The target was a YlbF family regulator from Tepidibacter, possibly a single domain of it.

Target sequence: MNNKTKELVEFICDTDEFMNLKNAKRNIDKNKNLKKQVDDFKKRQLKMQKSKLSKEQLNSEMMRLNNDFKALHEIPQVTEFFQSTKEFNNMMFNLFKEINILLDSKLNSKK

Starting antibody Fv, with heavy (HC) and light (LC) chains each numbered sequentially: VH: EVQLQQSGPVLVKPGASVKISCKASGYIFTFAIYHWVRQSNGKSLEWIGRIYTPNGKTSYKHNFKDKASLTVDKSSSTAYMELHSLTSEDSAVYYCARHLYRYWGQGTTLTVSS VL: QAVVTQESALTTSPGETVTLTCRSSTGAEDEVDNANWVQEKPDHLFTGLIAGTTDRLPGVPARFSGSLIGDKAALTITGAQTEDEAIYFCALRSNGRWVFGGGTKLTVL

Modelled complex:
């Protein structure tokens, strides 16, 4: 069982999506100022998600967040990091979806 | 332990096509990446391409895009590489490797001779 | 495009520490940050050792370690053994594609 988990992680780590994300994260992390700005954006985004804001307040805070970090999102390393994160998350979602399809097949096998 | 068994040596004429198999046995995991690599005259290894088993998605080195075609058959746990329009320059030992080059097949010797 | 360079040969002794290096002609750090190390023993017996520059693969002896040293990926064997005599290949990922080095022949005397 432990070896099967390690093989799944090995599969994920050998994907282009994982390797692209690893590279993009390192390019952010080697620039101390850029790392701080990305971390600050992520912290504020998380705080907003955990807040008990109304729908109107949440929309307003989202617009303010995007405006405050507009210049950050134009930096190529940051653009690549967010795009690589999106692509990796999509790959992981599709992987989980394939697992569920296989599990549903087993649950519904009546022959 | 995973074992990769490749098809036997092949001798063909220029212009032919060949299909090399790579059968996985032992612990079989349906989420895998198969890489294909060749070694000419005992020299350095050359990456050809790879294929994801879940969806069959491929990627190739540029000079192999028209030379190689990678497929998988999940029901038999077998990966395939078809090589097209062979020339003597394609004579080499061809390997399959699974997961980060962790597991390697024994190699398939391809000889292209007129 | 990228050329991967390794030492052609190294000699060590049982119990010694030896380090093999792997460098890309492009100098790109992200290429050496996705390095894989593979061992070839006689009769074309290939075994993976290291992935992702630092991640020792399951079943690989603890004396093998991977690291990043400057602009190079490195494979270190701490306490070399006679059975470690082999050819060691490095593979780097460049523009989503893999490039192998020429291999380092390690002799253990």
């Amino acid at each position: 069982m432990n070896n099967k988990t390690k093989e799944l992680v090995e599969f994920i780590c050998d994907t282009d999506e994982f390797m692209n994300l690893k590279n993009a994260k390192r390019n952010i992390d080697k620039n101390k100022n850029l790392k701080k700005q990305v971390d600050d954006f992520k912290k504020r985004q998380l705080k907003m998600q955990k807040s008990k804001l109304s729908k109107e307040q949440l929309n307003s805070e989202m617009m303010r967040l995007n405006n405050d970090f507009k210049a950050l999102h134009e930096i190529p390393q940051v653009t690549e990091f967010f795009q690589s994160t999106k692509e990796f998350n999509n790959m992981m979602f599709n992987l989980f979806k394939e697992i569920n399809i296989l599990l549903d097949s087993k649950l519904n096998s009546k022959k | 332990e995973v074992q990769l068994q490749q098809s036997g040596p092949v001798l063909v004429k220029p212009g032919a096509s060949v299909k090399i198999s790579c059968k996985a046995s032992g612990y079989i995991f349906t989420f895998a990446i198969y890489h294909w690599v060749r070694q000419s005259n005992g020299k350095s290894l050359e990456w050809i391409g790879r294929i994801y088993t879940p969806n069959g998605k491929t990627s190739y080195k540029h000079n192999f895009k028209d030379k190689a075609s990678l497929t998988v058959d999940k029901s038999s746990s077998t990966a395939y590489m078809e090589l097209h329009s062979l020339t003597s320059e394609d004579s080499a030992v061809y390997y399959c490797a699974r997961h980060l080059y962790r597991y390697w097949g024994q190699g398939t010797t391809l000889t292209v001779s007129s | 495009q990228a050329v991967v360079t390794q030492e052609s040969a190294l000699t060590t002794s049982p119990g010694e520490t030896v380090t093999l290096t792997c460098r890309s002609s492009t100098g790109a750090e992200d290429e050496v940050d996705n390095a894989n190390w593979v061992q070839e023993k006689p009769d074309h017996l290939f075994t993976g050792l290291i992935a992702g520059t630092t991640d020792r693969l399951p079943g690989v002896p603890a004396r093998f370690s991977g690291s990043l040293i400057g602009d190079k990926a490195a494979l270190t064997i701490t306490g070399a053994q006679t059975e470690d005599e082999a050819i060691y290949f490095c593979a780097l990922r460049s523009n989503g594609r893999w490039v192998f080095g020429g291999g380092t022949k390690l002799t253990v005397l």

All structures here were computed, and every change in binding reflects a model's assessment of the predicted interface rather than a measurement.

Round 1 made the change HC F31M in CDR-H1, and predicted binding stayed about the same. The phenylalanine had rested against target F11, L95, E98, I99 and L102, a largely hydrophobic patch. Methionine kept target F11, L95 and I99, suggesting that a flexible nonpolar side chain could cover the core of this patch adequately. The starting design remained the current lead.

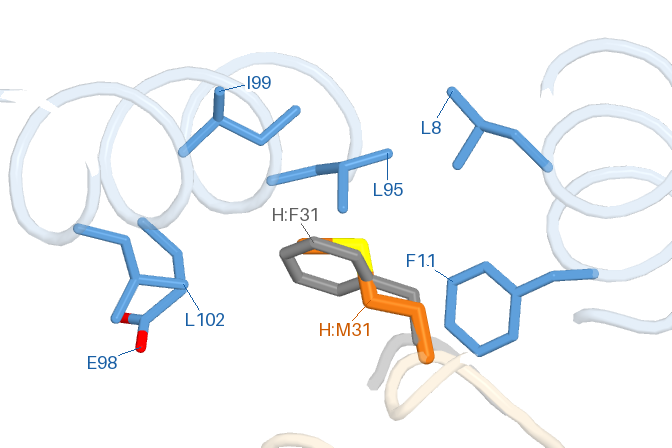
HC F31M near target F11, L95, E98, I99 and L102, with the old side chain gray, the new one orange and target residues blue. In every panel, a dashed line is a polar contact in that particular model; the text goes by what most predictions agree on, which may be fewer bonds.

Round 2 combined HC Y52M, HC L100Y and LC D33R, and computed binding went down. In CDR-H2, HC Y52 had lain against target T15 and hydrogen bonded to the backbone of target D16, whereas methionine only touched target F11. In CDR-H3, HC Y100 traded the leucine's backbone hydrogen bond to target D14 for a bond to the backbone of target C13. In CDR-L1, LC R33 replaced a salt bridge to target R26 with a neighboring positive charge, although LC D30 picked up the bridge. Repulsion and the missing tyrosine at HC 52 were both plausible causes.

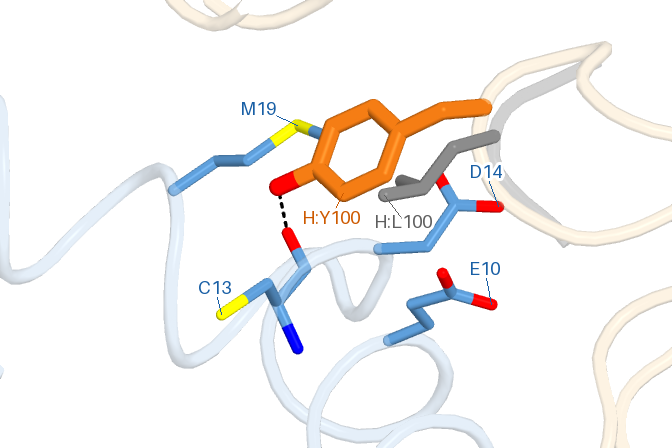
HC L100Y with target E10, C13, D14 and M19.

In round 3, HC Y52S, HC L100F and LC L57S together were predicted to diminish binding. Serine at HC 52 no longer reached the target. HC F100 spread over target E10, C13 and D14 but lacked the backbone hydrogen bond to the last of these. LC 57 made no stable contact in either form. As in round 2, a larger residue at HC 100 had accompanied the loss of HC Y52, so their effects could not be separated.

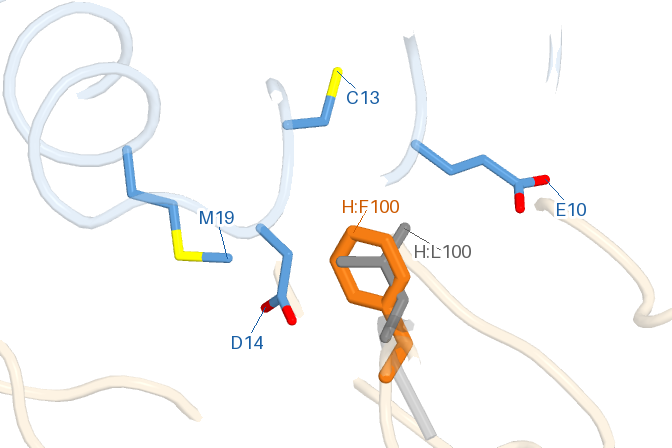
HC L100F beside target E10, C13, D14 and M19.

Round 4 introduced HC L100M, LC G52A and LC W98P, and the variant was predicted to bind far worse. The model could not place it reliably, so only the old contacts offered clues. HC L100 and LC G52 had made backbone hydrogen bonds to target D14 and K22, respectively, and LC W98 in CDR-L3 had covered target M19. Proline would remove that broad aromatic surface and might distort the loop, though the other changes could also have contributed.

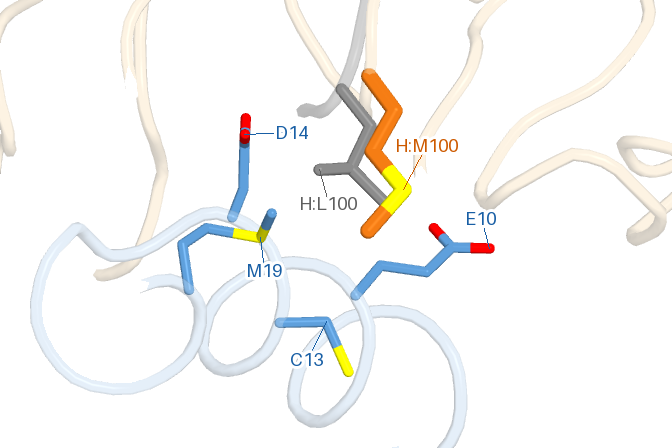
HC L100M with target E10, C13, D14 and M19.

With HC F31R and LC D33E in round 5, computed binding fell. The arginine formed a salt bridge to target E98 and still touched target F11 and L95, but left target I99 and L102. LC E33 preserved the bridge to target R26 while losing the backbone hydrogen bond to target K22. Since methionine had been tolerated at HC 31, a charge on the hydrophobic patch may have cost more than the new bridge returned. The HC change was not tested alone, however.

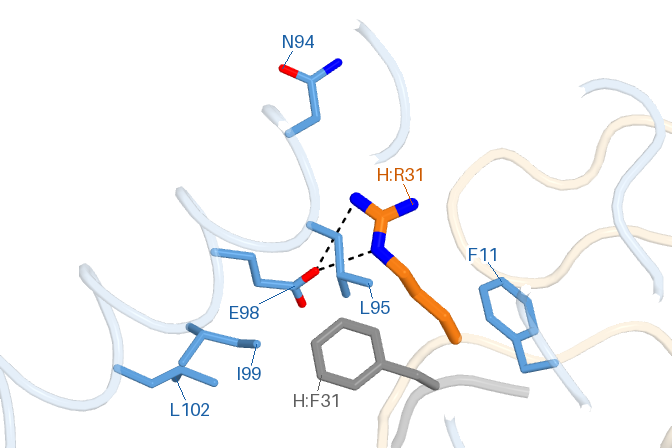
HC F31R among target F11, N94, L95, E98, I99 and L102.

Round 6 paired HC Y52G with LC R93I, which was predicted to diminish binding sharply and left the docking uncertain. LC R93 in CDR-L3 had formed a salt bridge to target D16, hydrogen bonded to target N20 and leaned on target M19. Isoleucine could supply neither polar interaction, and glycine removed the HC tyrosine that held the backbone of target D16. Stripping partners from that aspartate on both sides was a likely explanation.

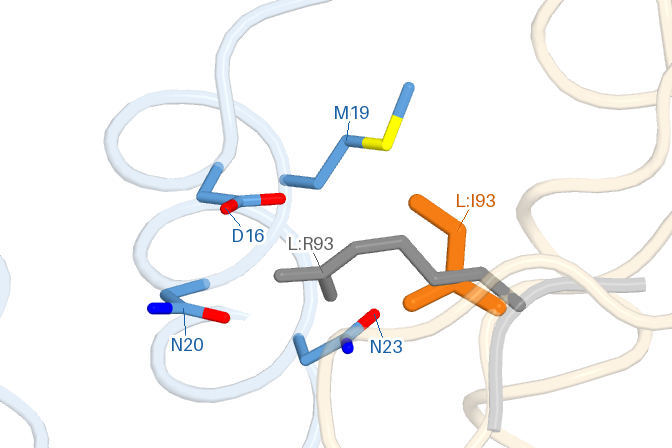
LC R93I laid onto the earlier design's pose, with target D16, M19, N20 and N23.

Round 7 tried HC H99E, LC D30L and LC N34E, and computed binding dropped steeply, again without a dependable pose. HC H99 had only grazed target E7, E10 and D14, but a glutamate there would face this acidic cluster. LC D30 had touched target N23, while LC N34 had hydrogen bonded to it and contacted target M19. Charge repulsion and disruption around target N23 were both possible.

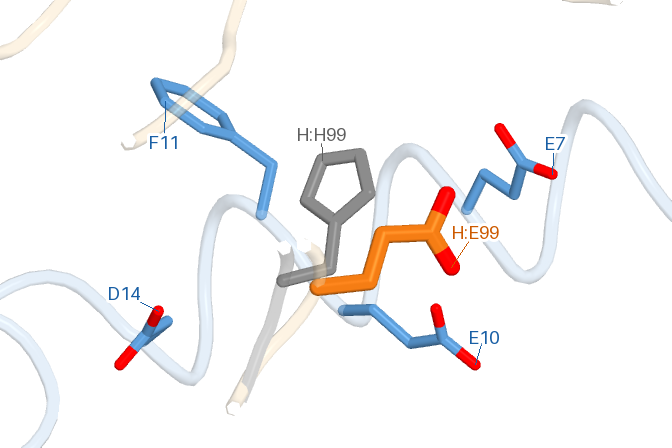
HC H99E superimposed on the earlier design's pose, near target E7, E10, F11 and D14.

Round 8 changed CDR-H2 with HC R50K and HC P54F, and the pair was predicted to boost binding. Lysine kept the salt bridge to target D16. Proline had touched only target F11, whereas phenylalanine also reached target N94, L95 and E98, extending coverage of the patch occupied by HC F31. HC Y52 gained a hydrogen bond to target E17, while contacts with target K4 and K22 were lost. The added aromatic surface seemed the likelier source of the gain, though it was not isolated. Both changes entered the current lead.

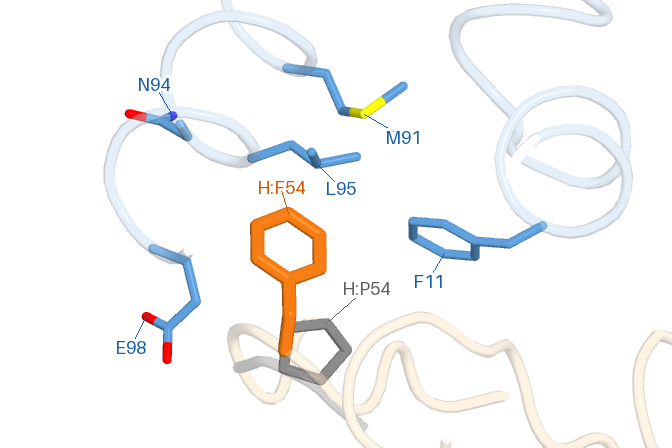
HC P54F with target F11, M91, N94, L95 and E98.

In round 9, the variant carrying HC A32P and HC F54Y was predicted to bind worse. HC 32 only brushed target F11 before and after. Tyrosine at HC 54 kept target F11 and E98 but lost target N94 and L95, and a salt bridge from framework residue HC K74 to target E98 disappeared. The hydroxyl may have fitted the nonpolar patch poorly, or the proline may have shifted CDR-H1. Neither was kept.

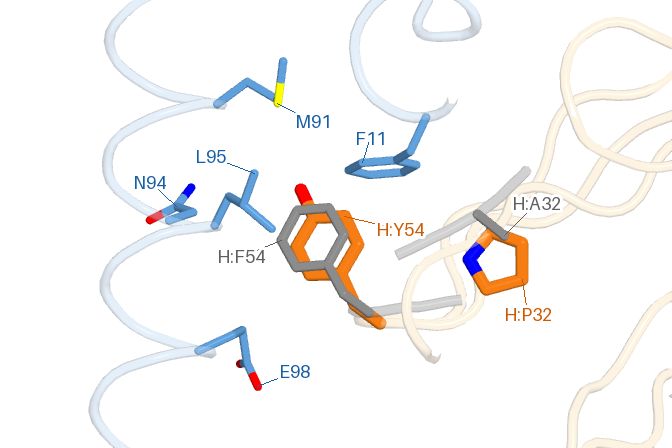
HC F54Y and HC A32P near target F11, M91, N94, L95 and E98.

Round 10 tested HC T30H alone, with little effect on computed binding. Threonine had scarcely reached target E98, and histidine hydrogen bonded to it. However, HC K74 lost its bridge to the same glutamate and HC F54 lost contact with target L95, so the gains and losses may have cancelled. The current lead was unchanged.

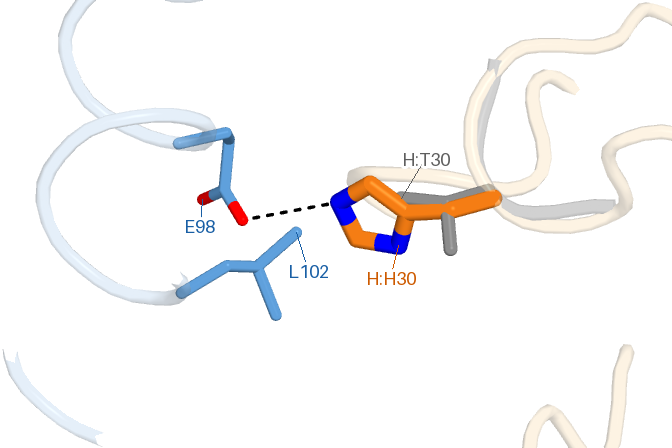
HC T30H with target E98 and L102.

Round 11 made the single change LC E29V in CDR-L1, and computed binding went up. The glutamate had formed a salt bridge to target K30, while valine had no lasting contact. Nearby, LC E31 gained a bridge to target R26, and LC V32 replaced LC D30 against target N23. HC H35 and HC R102 lost polar contacts with target D14 and E10, respectively. The benefit was presumably indirect, perhaps from the acidic loop settling differently. This variant became the current lead.

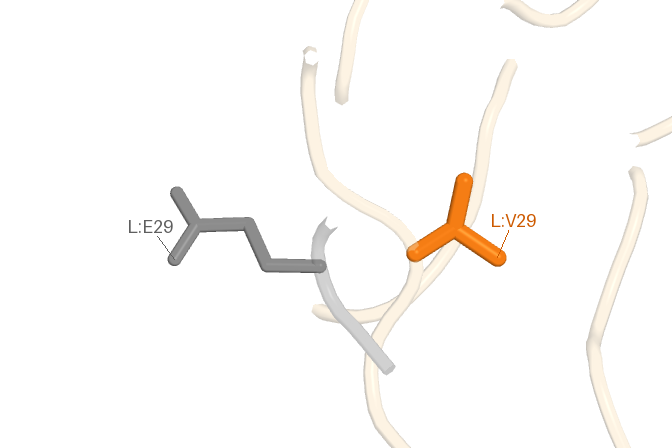
LC E29V, with the old binder laid onto the new pose and no target residue close enough to draw.

LC D30T and LC S94Y, in round 12, left predicted binding essentially level. Neither position engaged the target consistently before or after, which fitted the neutral result. The changes were not carried forward.

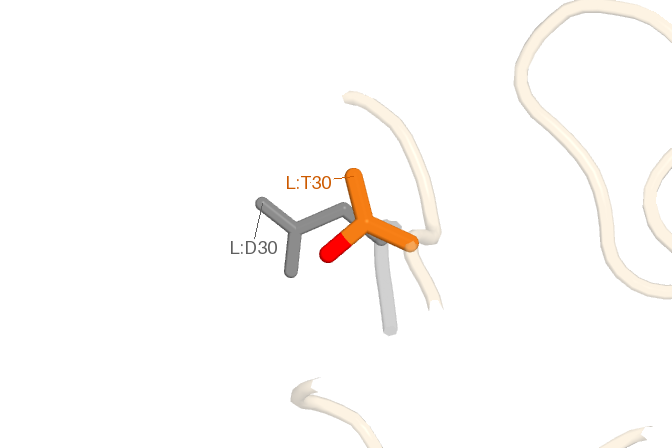
LC D30T, with no target residue near enough to be shown.

Round 13 brought together LC E31Q, LC P58V and LC R93N, and the result was predicted to bind much worse. Glutamine at LC 31 lost the salt bridge to target R26. Asparagine at LC 93 gave up target D16 and N20 and only skimmed target M19. LC V58 made marginal contact with target E10, and renewed HC contacts with target D14 did not compensate. Removing charge pairs probably drove the decline, consistent with the earlier loss of LC R93 in round 6.

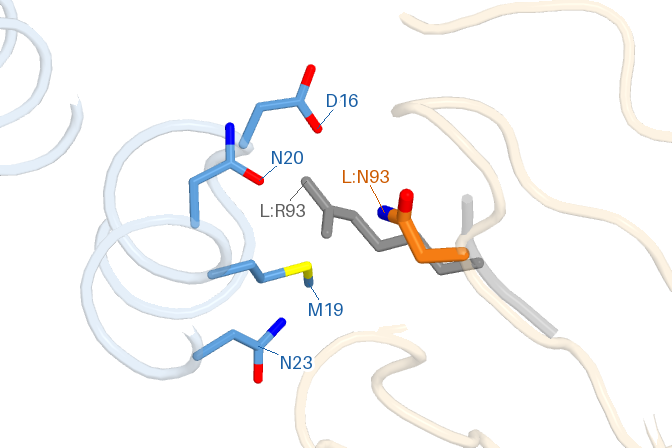
LC R93N beside target D16, M19, N20 and N23.

Round 14 applied HC F31Y, HC I33F and HC K57D, and computed binding fell heavily, with no trustworthy pose. HC F31 had contacted target L8, F11, L95 and I99, where a hydroxyl might be hard to bury. HC I33 had fitted against target F11, D14 and T15, where a ring might crowd the interface. Aspartate at HC 57 reversed a charge that had paired with target E17. Any of these could have been responsible.

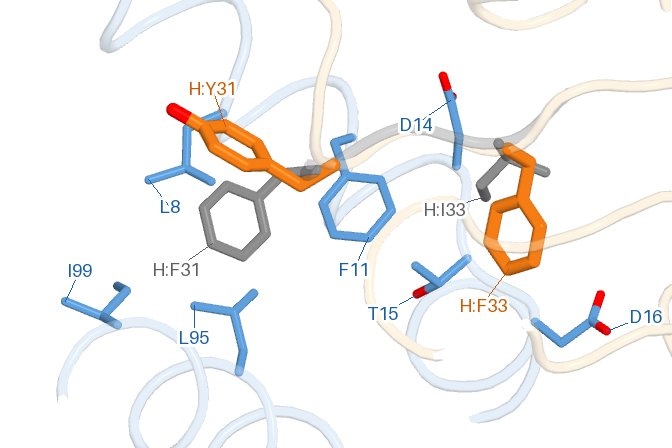
HC F31Y and HC I33F laid onto the earlier design's pose, with target L8, F11, D14, T15, D16, L95 and I99.

In round 15, HC T30H, HC K50R and LC T54S were predicted to boost binding. Histidine again hydrogen bonded to target E98, this time with the HC K74 bridge intact. The restored HC R50 maintained the bridge to target D16, and LC 54 stayed out of contact. Elsewhere, HC Y27 gained a hydrogen bond to target E7, LC D30 bridged to target R26 as LC E31 lost its packing there, and LC V32 reached target K22. HC T30H had been neutral on an earlier lead, so no single change could be credited. All three joined the current lead.

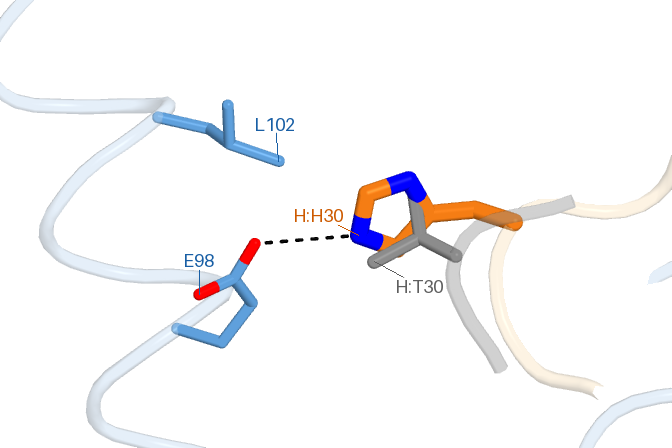
HC T30H alongside target E98 and L102.

Round 16 combined HC F31I with HC L100T, and the variant was predicted to bind far worse. Isoleucine held target F11, L95 and I99 but lost target L8 and E98, while HC Y27 and HC F29 came away from target E7. Threonine exchanged the leucine's packing on target D14 for a backbone hydrogen bond. Methionine at HC 31 had been tolerated with the same contacts as isoleucine, so those contacts alone did not explain the drop. Branching close to the backbone at either position may have disturbed the loops.

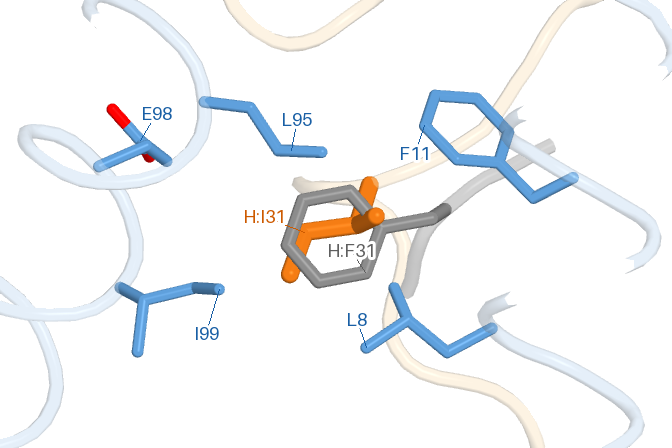
HC F31I with target L8, F11, L95, E98 and I99.

The best design came from round 15 and was predicted to bind far better than the start, with a confidently modelled interface. It carried HC T30H, HC P54F, LC E29V and LC T54S, with HC 50 back at arginine.

Final sequence: VH: EVQLQQSGPVLVKPGASVKISCKASGYIFHFAIYHWVRQSNGKSLEWIGRIYTFNGKTSYKHNFKDKASLTVDKSSSTAYMELHSLTSEDSAVYYCARHLYRYWGQGTTLTVSS VL: QAVVTQESALTTSPGETVTLTCRSSTGAVDEVDNANWVQEKPDHLFTGLIAGTSDRLPGVPARFSGSLIGDKAALTITGAQTEDEAIYFCALRSNGRWVFGGGTKLTVL

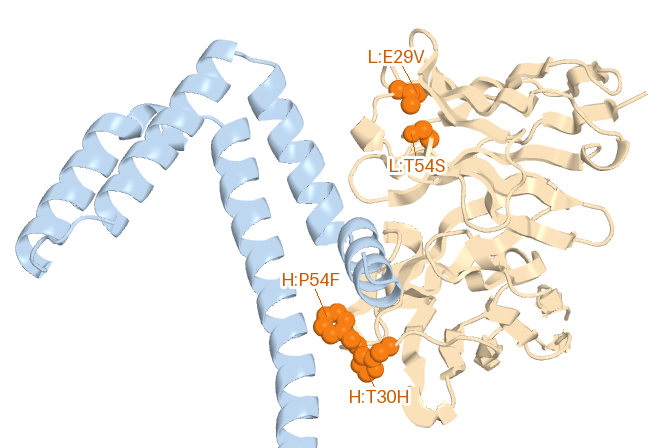
The whole final complex, with the target pale blue, the binder pale orange and side chains that differ from the start as orange spheres.

The predictions favored nonpolar coverage of target L8, F11, L95 and I99, provided by HC F29, F31, I33 and F54, with methionine tolerated at HC 31 in the starting design. Around that patch, they favored polar partners for target E98 (HC H30 and K74) and target E7 (HC Y27). Target D16 was best served by positive side chains at HC 50 and LC 93, together with the hydrogen bonding of HC Y52. HC L100 covered target D14, LC N34 and W98 covered target M19, and an acidic CDR-L1 residue paired with target R26, although which one varied. Valine was preferred to glutamate at LC 29.

The predictions disfavored variants that replaced HC Y52, HC L100 or LC R93, added charge or hydroxyls to the hydrophobic patch, or placed like charges near target R26 or the acidic residues. Those warnings came from combined changes, so they were less certain for any single position.